The target is an Arm DNA-binding domain-containing protein from Enterobacteriaceae.

Here is its sequence: MPPEEQKIINNQMIKSLEARSKPYKFSIGRGLFLLVNPTGSKCWRMKYRINGKEKSIAFGTWPDVTIN

And here is our starting antibody Fv: VH: QVQLPESGPRLVKPSETLSLTCSVSGESISNDNHFWTWIRQHPGKGLEWIGNILRGGFTFYSPSLKTRLTISIDTSKNQFYLRLNSATAADTAVYYCARLMAAYDDDDDIYIVMDVWGQGTTVTVSS VL: DIVMTQSPLSLPVTPGEPASISCRSSQSFNELGRKIRVDWYLQKPGQSPQLLIYLDSNRYSGVPDRFSGSGSGTYFTLKISRVEAEDVGVYYCMQSTRVPYTFGQGTKVEIK

A model of the two together, with the target as the first chain:
């Protein structure tokens, strides 16, 4: 078994993400991440590069929008 | 010029799976700047969003359909797909695929916009 | 869900006349405080929808300048300064700020 097992990201894992005092990102991979706000809201965002600048696109809020 | 023809069976029996293909031409489906979506239009009615598929195969579904819905992508064929299980007469519609692009508003917020649509394909769910 | 309500549902016009279509959203912002923005589509007879205006007021590439959009809060308007015969069809407003994305009922524009 490798020293680290690849983490399986599912809706149960996302539900367990706790709010912190500041917003933080939880990476899903391939540019998709959740922004976890201090309020506890979890916003889906996709990294997007245009004109050399990195931005992100919001796709909705967990659990209104779920993974899979 | 980008084109998105839809294809699949025109008649589906109740309880069976509705399956459609969107064939993308004029651009790679792996283009990091674009995302892909399905929309349907019920007879004599308006438009209903079905779901999106993003880079990496990530999907976002309409809540009303999510328990029956699978959207998938095959980058080697430059196609993405719609599967809707347990079809009923309520699923009778014209089905469109479309391309999503990113757009900015005045506050630098980013929205997604359906800028290119397929021609549509009619699917009838009937005995 | 955000309900998009169009008015009128039917709009008979004479070529050369102005036309105005309104769209109201049931909310002015989503759960994260982002403004609802409206896109406008035209579905000409026998065709698929085509994008006209995005994010309230931006004309999509190739769309004639007789089309304009405006709005804020919950009230949005598409205007055609002088209707041409090729502008007939069903116009839809749409929001993609909150899942599920939702469309208005459509406004049928036709020559009287």
């Amino acid at each position: 078994m490798p020293p680290e097992e690849q983490k399986i990201i599912n809706n149960q894992m996302i539900k367990s993400l706790e709010a912190r005092s500041k917003p933080y990102k939880f990476s899903i991979g391939r540019g998709l991440f959740l922004l976890v706000n201090p309020t506890g809201s979890k916003c889906w965002r996709m990294k997007y590069r245009i004109n050399g600048k990195e931005k992100s696109i919001a796709f909705g809020t967990w659990p209104d929008v779920t993974i899979n | 010029q980008v084109q998105l023809p839809e294809s699949g069976p025109r008649l589906v029996k109740p309880s069976e799976t509705l399956s459609l293909t969107c064939s993308v031409s004029g651009e790679s489906i792996s283009n990091d700047n674009h995302f892909w979506t399905w929309i349907r239009q019920h007879p004599g009615k308006g438009l209903e969003w079905i779901g999106n598929i993003l880079r990496g195969g990530f999907t976002f579904y309409s809540p009303s359909l999510k328990t029956r819905l699978t959207i998938s992508i095959d980058t080697s064929k430059n196609q993405f797909y719609l599967r809707l299980n347990s079809a009923t007469a309520a699923d009778t519609a014209v089905y469109y695929c479309a391309r999503l692009m990113a757009a900015y508003d005045d506050d630098d917020d980013i929205y997604i916009v359906m800028d290119v649509w397929g021609q549509g394909t009619t699917v009838t769910v009937s005995s | 869900d955000i309900v998009m309500t169009q008015s009128p549902l039917s709009l008979p016009v004479t070529p050369g006349e102005p036309a105005s279509i309104s769209c109201r959203s049931s909310q002015s912002f989503n759960e994260l405080g982002r403004k609802i923005r409206v896109d406008w589509y035209l579905q000409k007879p026998g065709q698929s929808p085509q994008l006209l205006i995005y994010l309230d007021s931006n004309r999509y590439s190739g769309v004639p300048d007789r089309f304009s959009g405006s709005g804020s809060g919950t009230y949005f308007t598409l205007k055609i300064s002088r209707v041409e015969a090729e502008d007939v069809g069903v116009y839809y407003c749409m929001q993609s700020t909150r899942v599920p994305y939702t469309f208005g009922q459509g406004t049928k524009v036709e020559i009287k």

Every structure and every verdict on binding here comes from computation, not from experiment.

Our first mutant combines heavy F58I and T59K in CDR-H2, numbering sequentially along each chain. Heavy F58 rests against target I28, G29 and L32, while heavy T59 only grazes target T66 and N68. The pair is predicted to be deleterious. Neither new side chain can be placed reliably, and we cannot divide the blame, so the starting design remains the parent sequence.

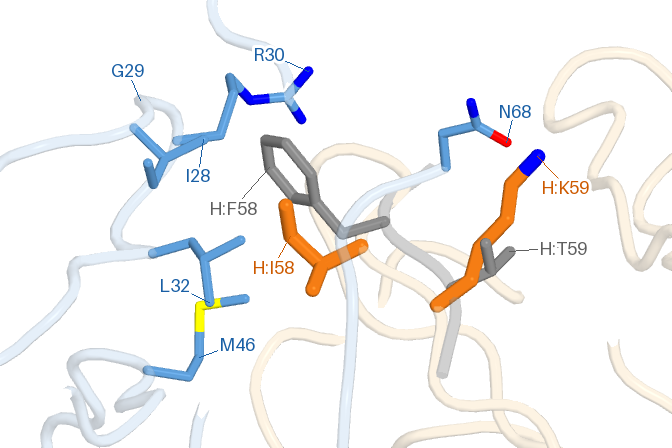
Heavy F58I and T59K are laid onto the parent's pose near target I28, G29, L32 and N68, with old side chains gray, new ones orange and target residues blue. Here and below, any dashes link polar atoms that lie close in one sampled model; the discussion ignores those that don't recur across predictions.

Next comes heavy L54Y, in the same loop, where the leucine touches target M46 and F59. This mutant is predicted to bind worse. The tyrosine's position is uncertain, but its larger, polar-tipped ring may fit poorly against those hydrophobic side chains.

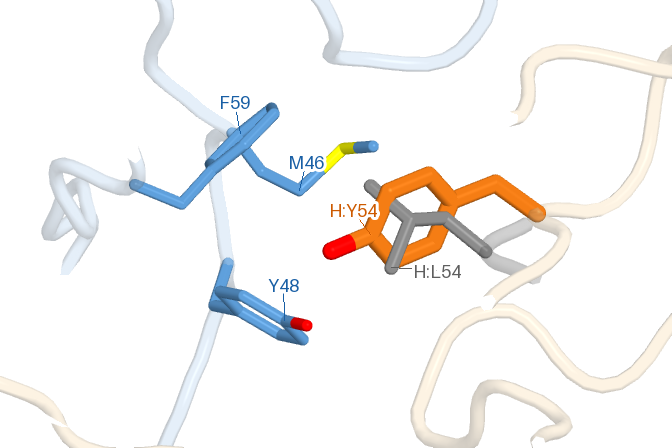
Heavy L54Y is shown with target M46, Y48 and F59.

Now take heavy F58R, replacing the ring that lies against target I28, G29 and L32. The predicted effect is negative. We have no dependable placement for the arginine, though burying a charge in that nonpolar patch would plausibly be costly.

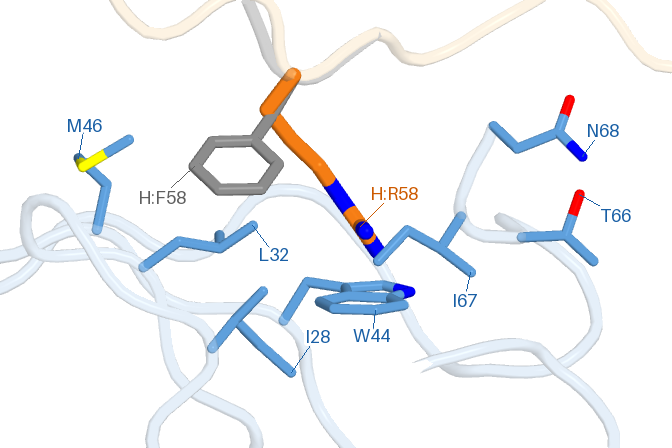
Heavy F58R is laid onto the parent's pose near target I28, L32, W44 and M46.

Heavy R55, also in CDR-H2, hydrogen-bonds to the backbone of target R30 and K47 and leans on target M46. Swapping it, as heavy R55I, is predicted to destabilize the complex. The new contacts are unclear, but an isoleucine side chain cannot donate hydrogen bonds, which probably matters here.

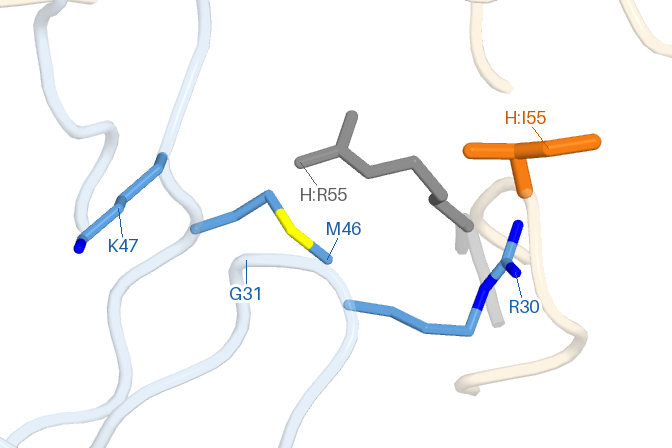
Heavy R55I appears beside target R30, M46 and K47.

What about heavy F58M, again at the contact with target I28, G29 and L32? It is predicted to be deleterious. The methionine is not placed with confidence, yet the result suggests that hydrophobicity alone is insufficient and that the patch prefers a broad, rigid ring.

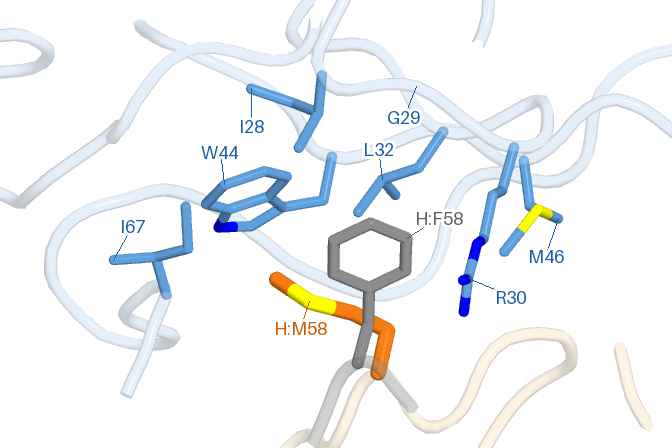
Heavy F58M is drawn among target I28, G29, L32 and W44.

Further along, heavy Y61H changes a tyrosine that just brushes target N68. The swap is predicted to be neutral, and we keep the parent sequence. Where the histidine sits is uncertain; presumably so light a contact leaves little to lose.

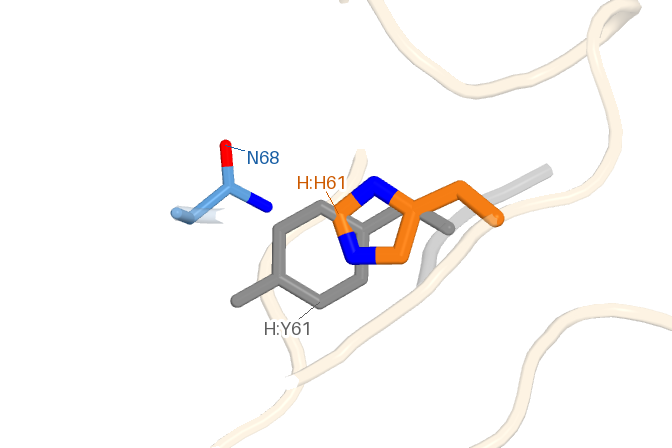
Heavy Y61H is shown next to target N68.

Over in CDR-L3, light Y101E replaces a tyrosine in marginal contact with target F59. Here the predicted effect is negative. That faint contact hardly explains it, and the new geometry is unresolved. Perhaps a charge is unwelcome near the target's ring, or the tyrosine supports the antibody's own loops.

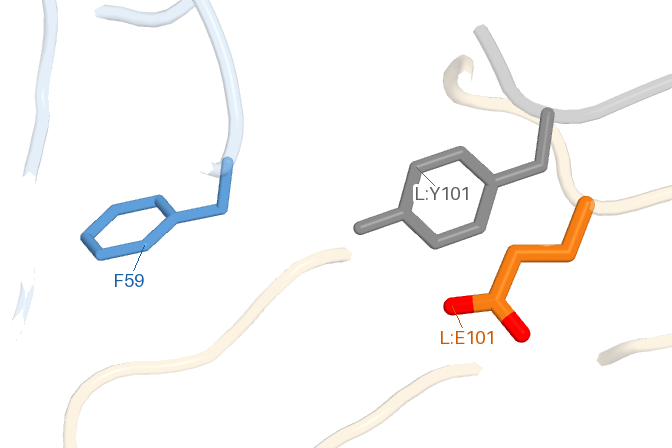
Light Y101E is shown with target F59.

Back in CDR-H2, heavy F60 nestles against target W44, F59 and V65, and we try heavy F60H. The mutant is predicted to bind worse. Without a reliable structure, we can only infer that a smaller, more polar ring is a poor partner for this hydrophobic cluster.

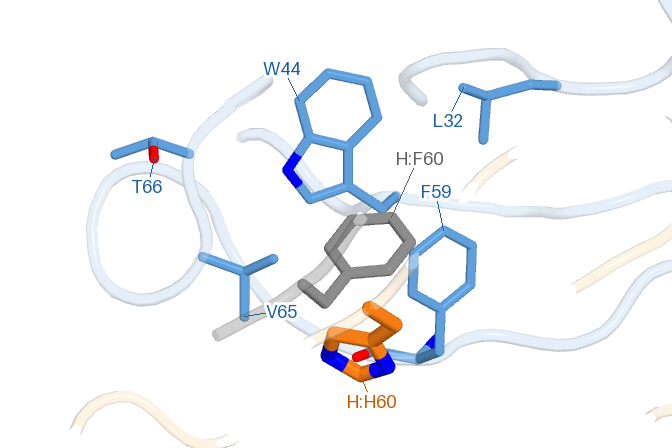
Heavy F60H appears with target W44, F59 and V65.

The next mutant pairs heavy F58L, at the patch around target I28 and L32, with heavy I110F in CDR-H3, where the isoleucine lies along target K55 and I57. Together they are predicted to destabilize the complex. Neither replacement has a trustworthy position. Losing a ring at one site or crowding the other could each be responsible.

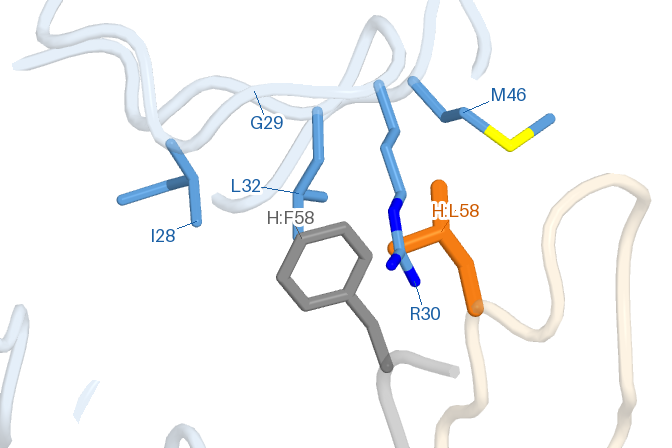
Heavy F58L is drawn with target I28, G29 and L32.

Now consider heavy F58W with light L32N. The phenylalanine meets target I28, G29 and L32, and the leucine, in CDR-L1, touches target C43. The combination is predicted to be neutral, so neither swap is kept.

The tryptophan contacts target I28, R30, L32 and I67 and hydrogen-bonds to the backbone of target G29. The asparagine stays against target C43 and hydrogen-bonds to target S41 and T61. Among other shifts, heavy R55 loses its bond to target R30, while the heavy G56 backbone gains one. The result fits an aromatic preference at heavy position 58, although the swaps could be offsetting each other.

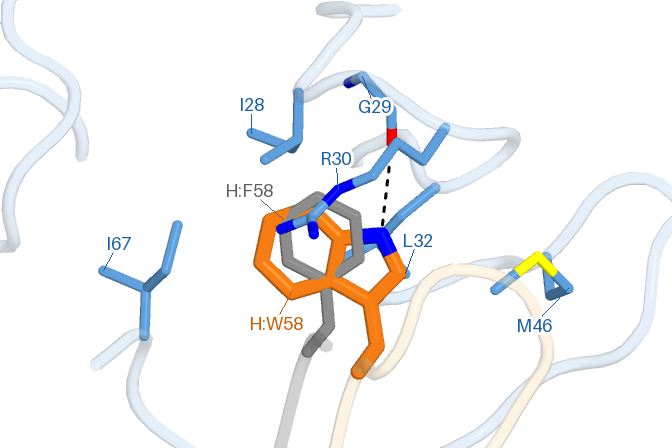
Heavy F58W is shown among target I28, G29, R30, L32 and I67.

We turn to heavy N33F with heavy D108E. The asparagine, in CDR-H1, touches target Y48 and hydrogen-bonds to it through its own backbone; the aspartate, in CDR-H3, forms a salt bridge with target K55. This mutant is predicted to bind about as well as the parent sequence, which stays. Its contacts are uncertain, but a backbone bond can survive a side-chain change, and glutamate preserves the charge.

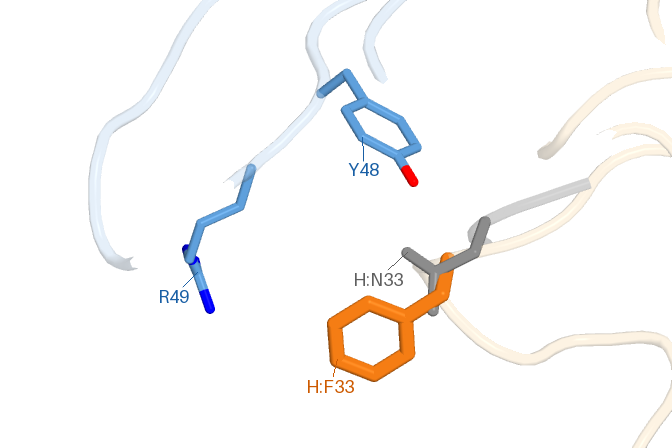
Heavy N33F appears beside target Y48 and R49.

Also in CDR-H3, heavy Y104D replaces a tyrosine lying against target I50 and K55. The swap is predicted to be beneficial, and this becomes the parent sequence. The aspartate keeps both contacts and adds a salt bridge to target K55, so charge pairing is a likely reason. Elsewhere, heavy D109 gains a salt bridge with target R45, target Y48 packs with heavy I110 instead of heavy N33, and light E31 no longer sits near the like charge of target D64.

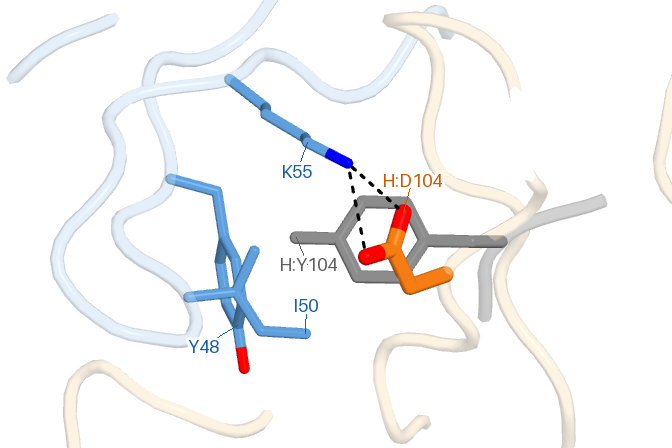
Heavy Y104D is drawn with target Y48, I50 and K55.

On that background we combine heavy F60H and light L32I. The phenylalanine contacts target W44, F59 and V65, and the leucine meets target C43. This pair is predicted to be strongly deleterious and is dropped. Neither side chain can be located confidently. The histidine was unfavorable alone and probably contributes, but we cannot say what the isoleucine adds.

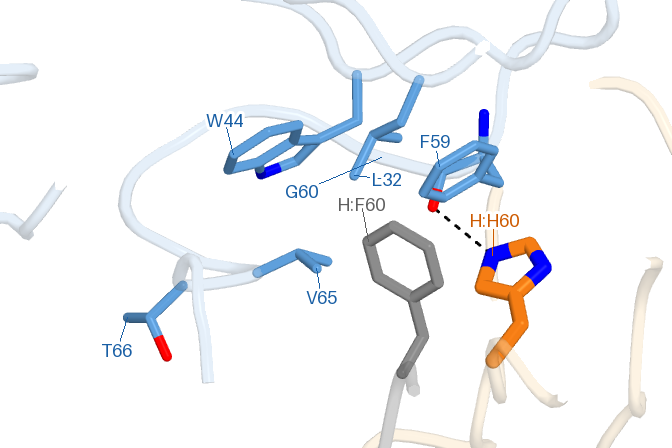
Heavy F60H is shown near target W44, F59, G60 and V65.

Heavy I112L moves a branch point in a CDR-H3 side chain that now touches target I57 and F59. The predicted effect is positive, and we carry the swap forward. The leucine retains only the contact with target I57, while heavy T59 gains a backbone-to-backbone hydrogen bond with target N68. The local contacts do not explain the gain; the new shape may let the interface settle differently.

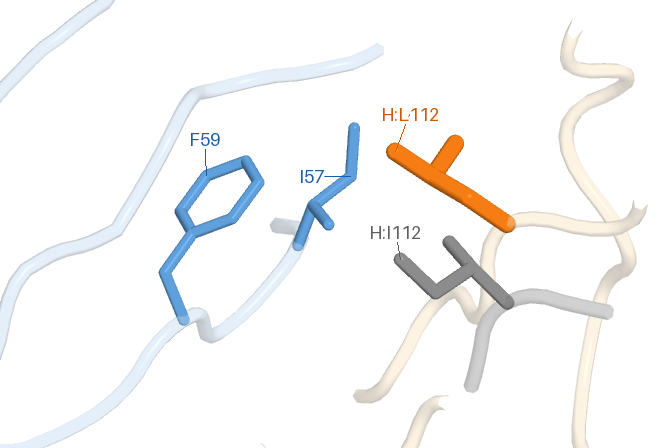
Heavy I112L appears with target I57 and F59.

In CDR-L1 we try light E31D together with light L32M. In the current parent's model, neither old residue holds a consistent contact with the target. The pair is predicted to stabilize the complex, and both swaps enter the parent sequence.

The aspartate hydrogen-bonds to the side chain and backbone of target T61, despite lying near the negative target D64. The methionine reaches target C43, A58 and G60. Light R34 gives up target A58, and the heavy G56 backbone gains a bond to target Q6. The light-chain loop seems better anchored, though neither swap can take the credit alone.

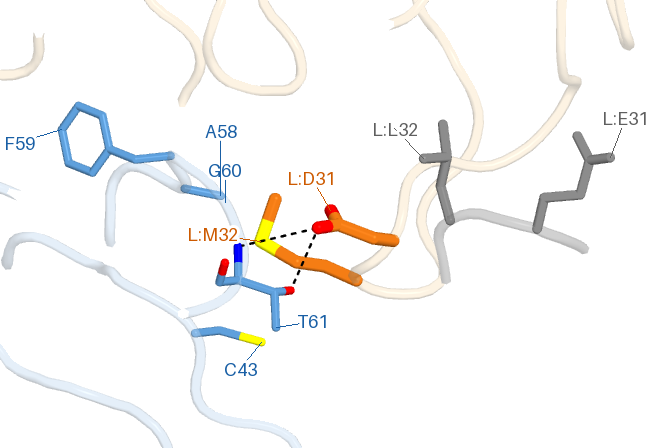
Light E31D and L32M are shown near target C43, A58, G60 and T61, with the old binder laid onto the new pose.

Now we pair heavy L54A with the reversion heavy L112I. The first leucine touches target M46 and F59, the second target I57. This mutant is predicted to bind worse, so both leucines stay. The alanine keeps target M46 but loses target F59, and the isoleucine still meets target I57. Contacts also shift elsewhere, including a new salt bridge from heavy D32 to target R30. Lost packing may hurt, but so may undoing a favorable swap.

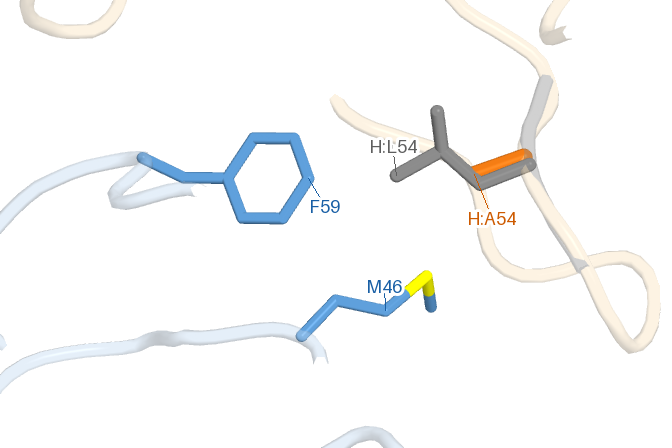
Heavy L54A is drawn beside target M46 and F59.

The best design overall therefore carries heavy Y104D and I112L with light E31D and L32M. It is predicted to bind far better than the start, with moderate confidence in the modelled interface.

Here is its sequence: VH: QVQLPESGPRLVKPSETLSLTCSVSGESISNDNHFWTWIRQHPGKGLEWIGNILRGGFTFYSPSLKTRLTISIDTSKNQFYLRLNSATAADTAVYYCARLMAADDDDDDIYLVMDVWGQGTTVTVSS VL: DIVMTQSPLSLPVTPGEPASISCRSSQSFNDMGRKIRVDWYLQKPGQSPQLLIYLDSNRYSGVPDRFSGSGSGTYFTLKISRVEAEDVGVYYCMQSTRVPYTFGQGTKVEIK

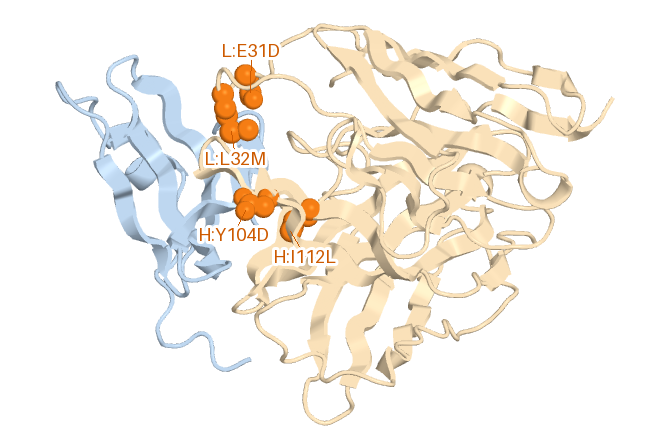
The whole final complex shows the target in pale blue, the binder in pale orange, and side chains that differ from the start as orange spheres.

So what does this target want? The predictions favor a hydrophobic core in CDR-H2: an aromatic ring at heavy 58 for target I28 and L32, phenylalanine at heavy 60 for target W44, F59 and V65, and leucine at heavy 54 for target M46 and F59. Beside them, heavy R55 supplies hydrogen bonds to the target's backbone.

Around that core, they favor aspartate at heavy 104 facing target K55, leucine at heavy 112 against target I57, and, as a pair, aspartate and methionine at light 31 and 32, near target T61 and C43. They argue against non-aromatic side chains at heavy 58, histidine at heavy 60, a bulky tyrosine at heavy 54, a nonpolar replacement for heavy R55, and an acid at light 101.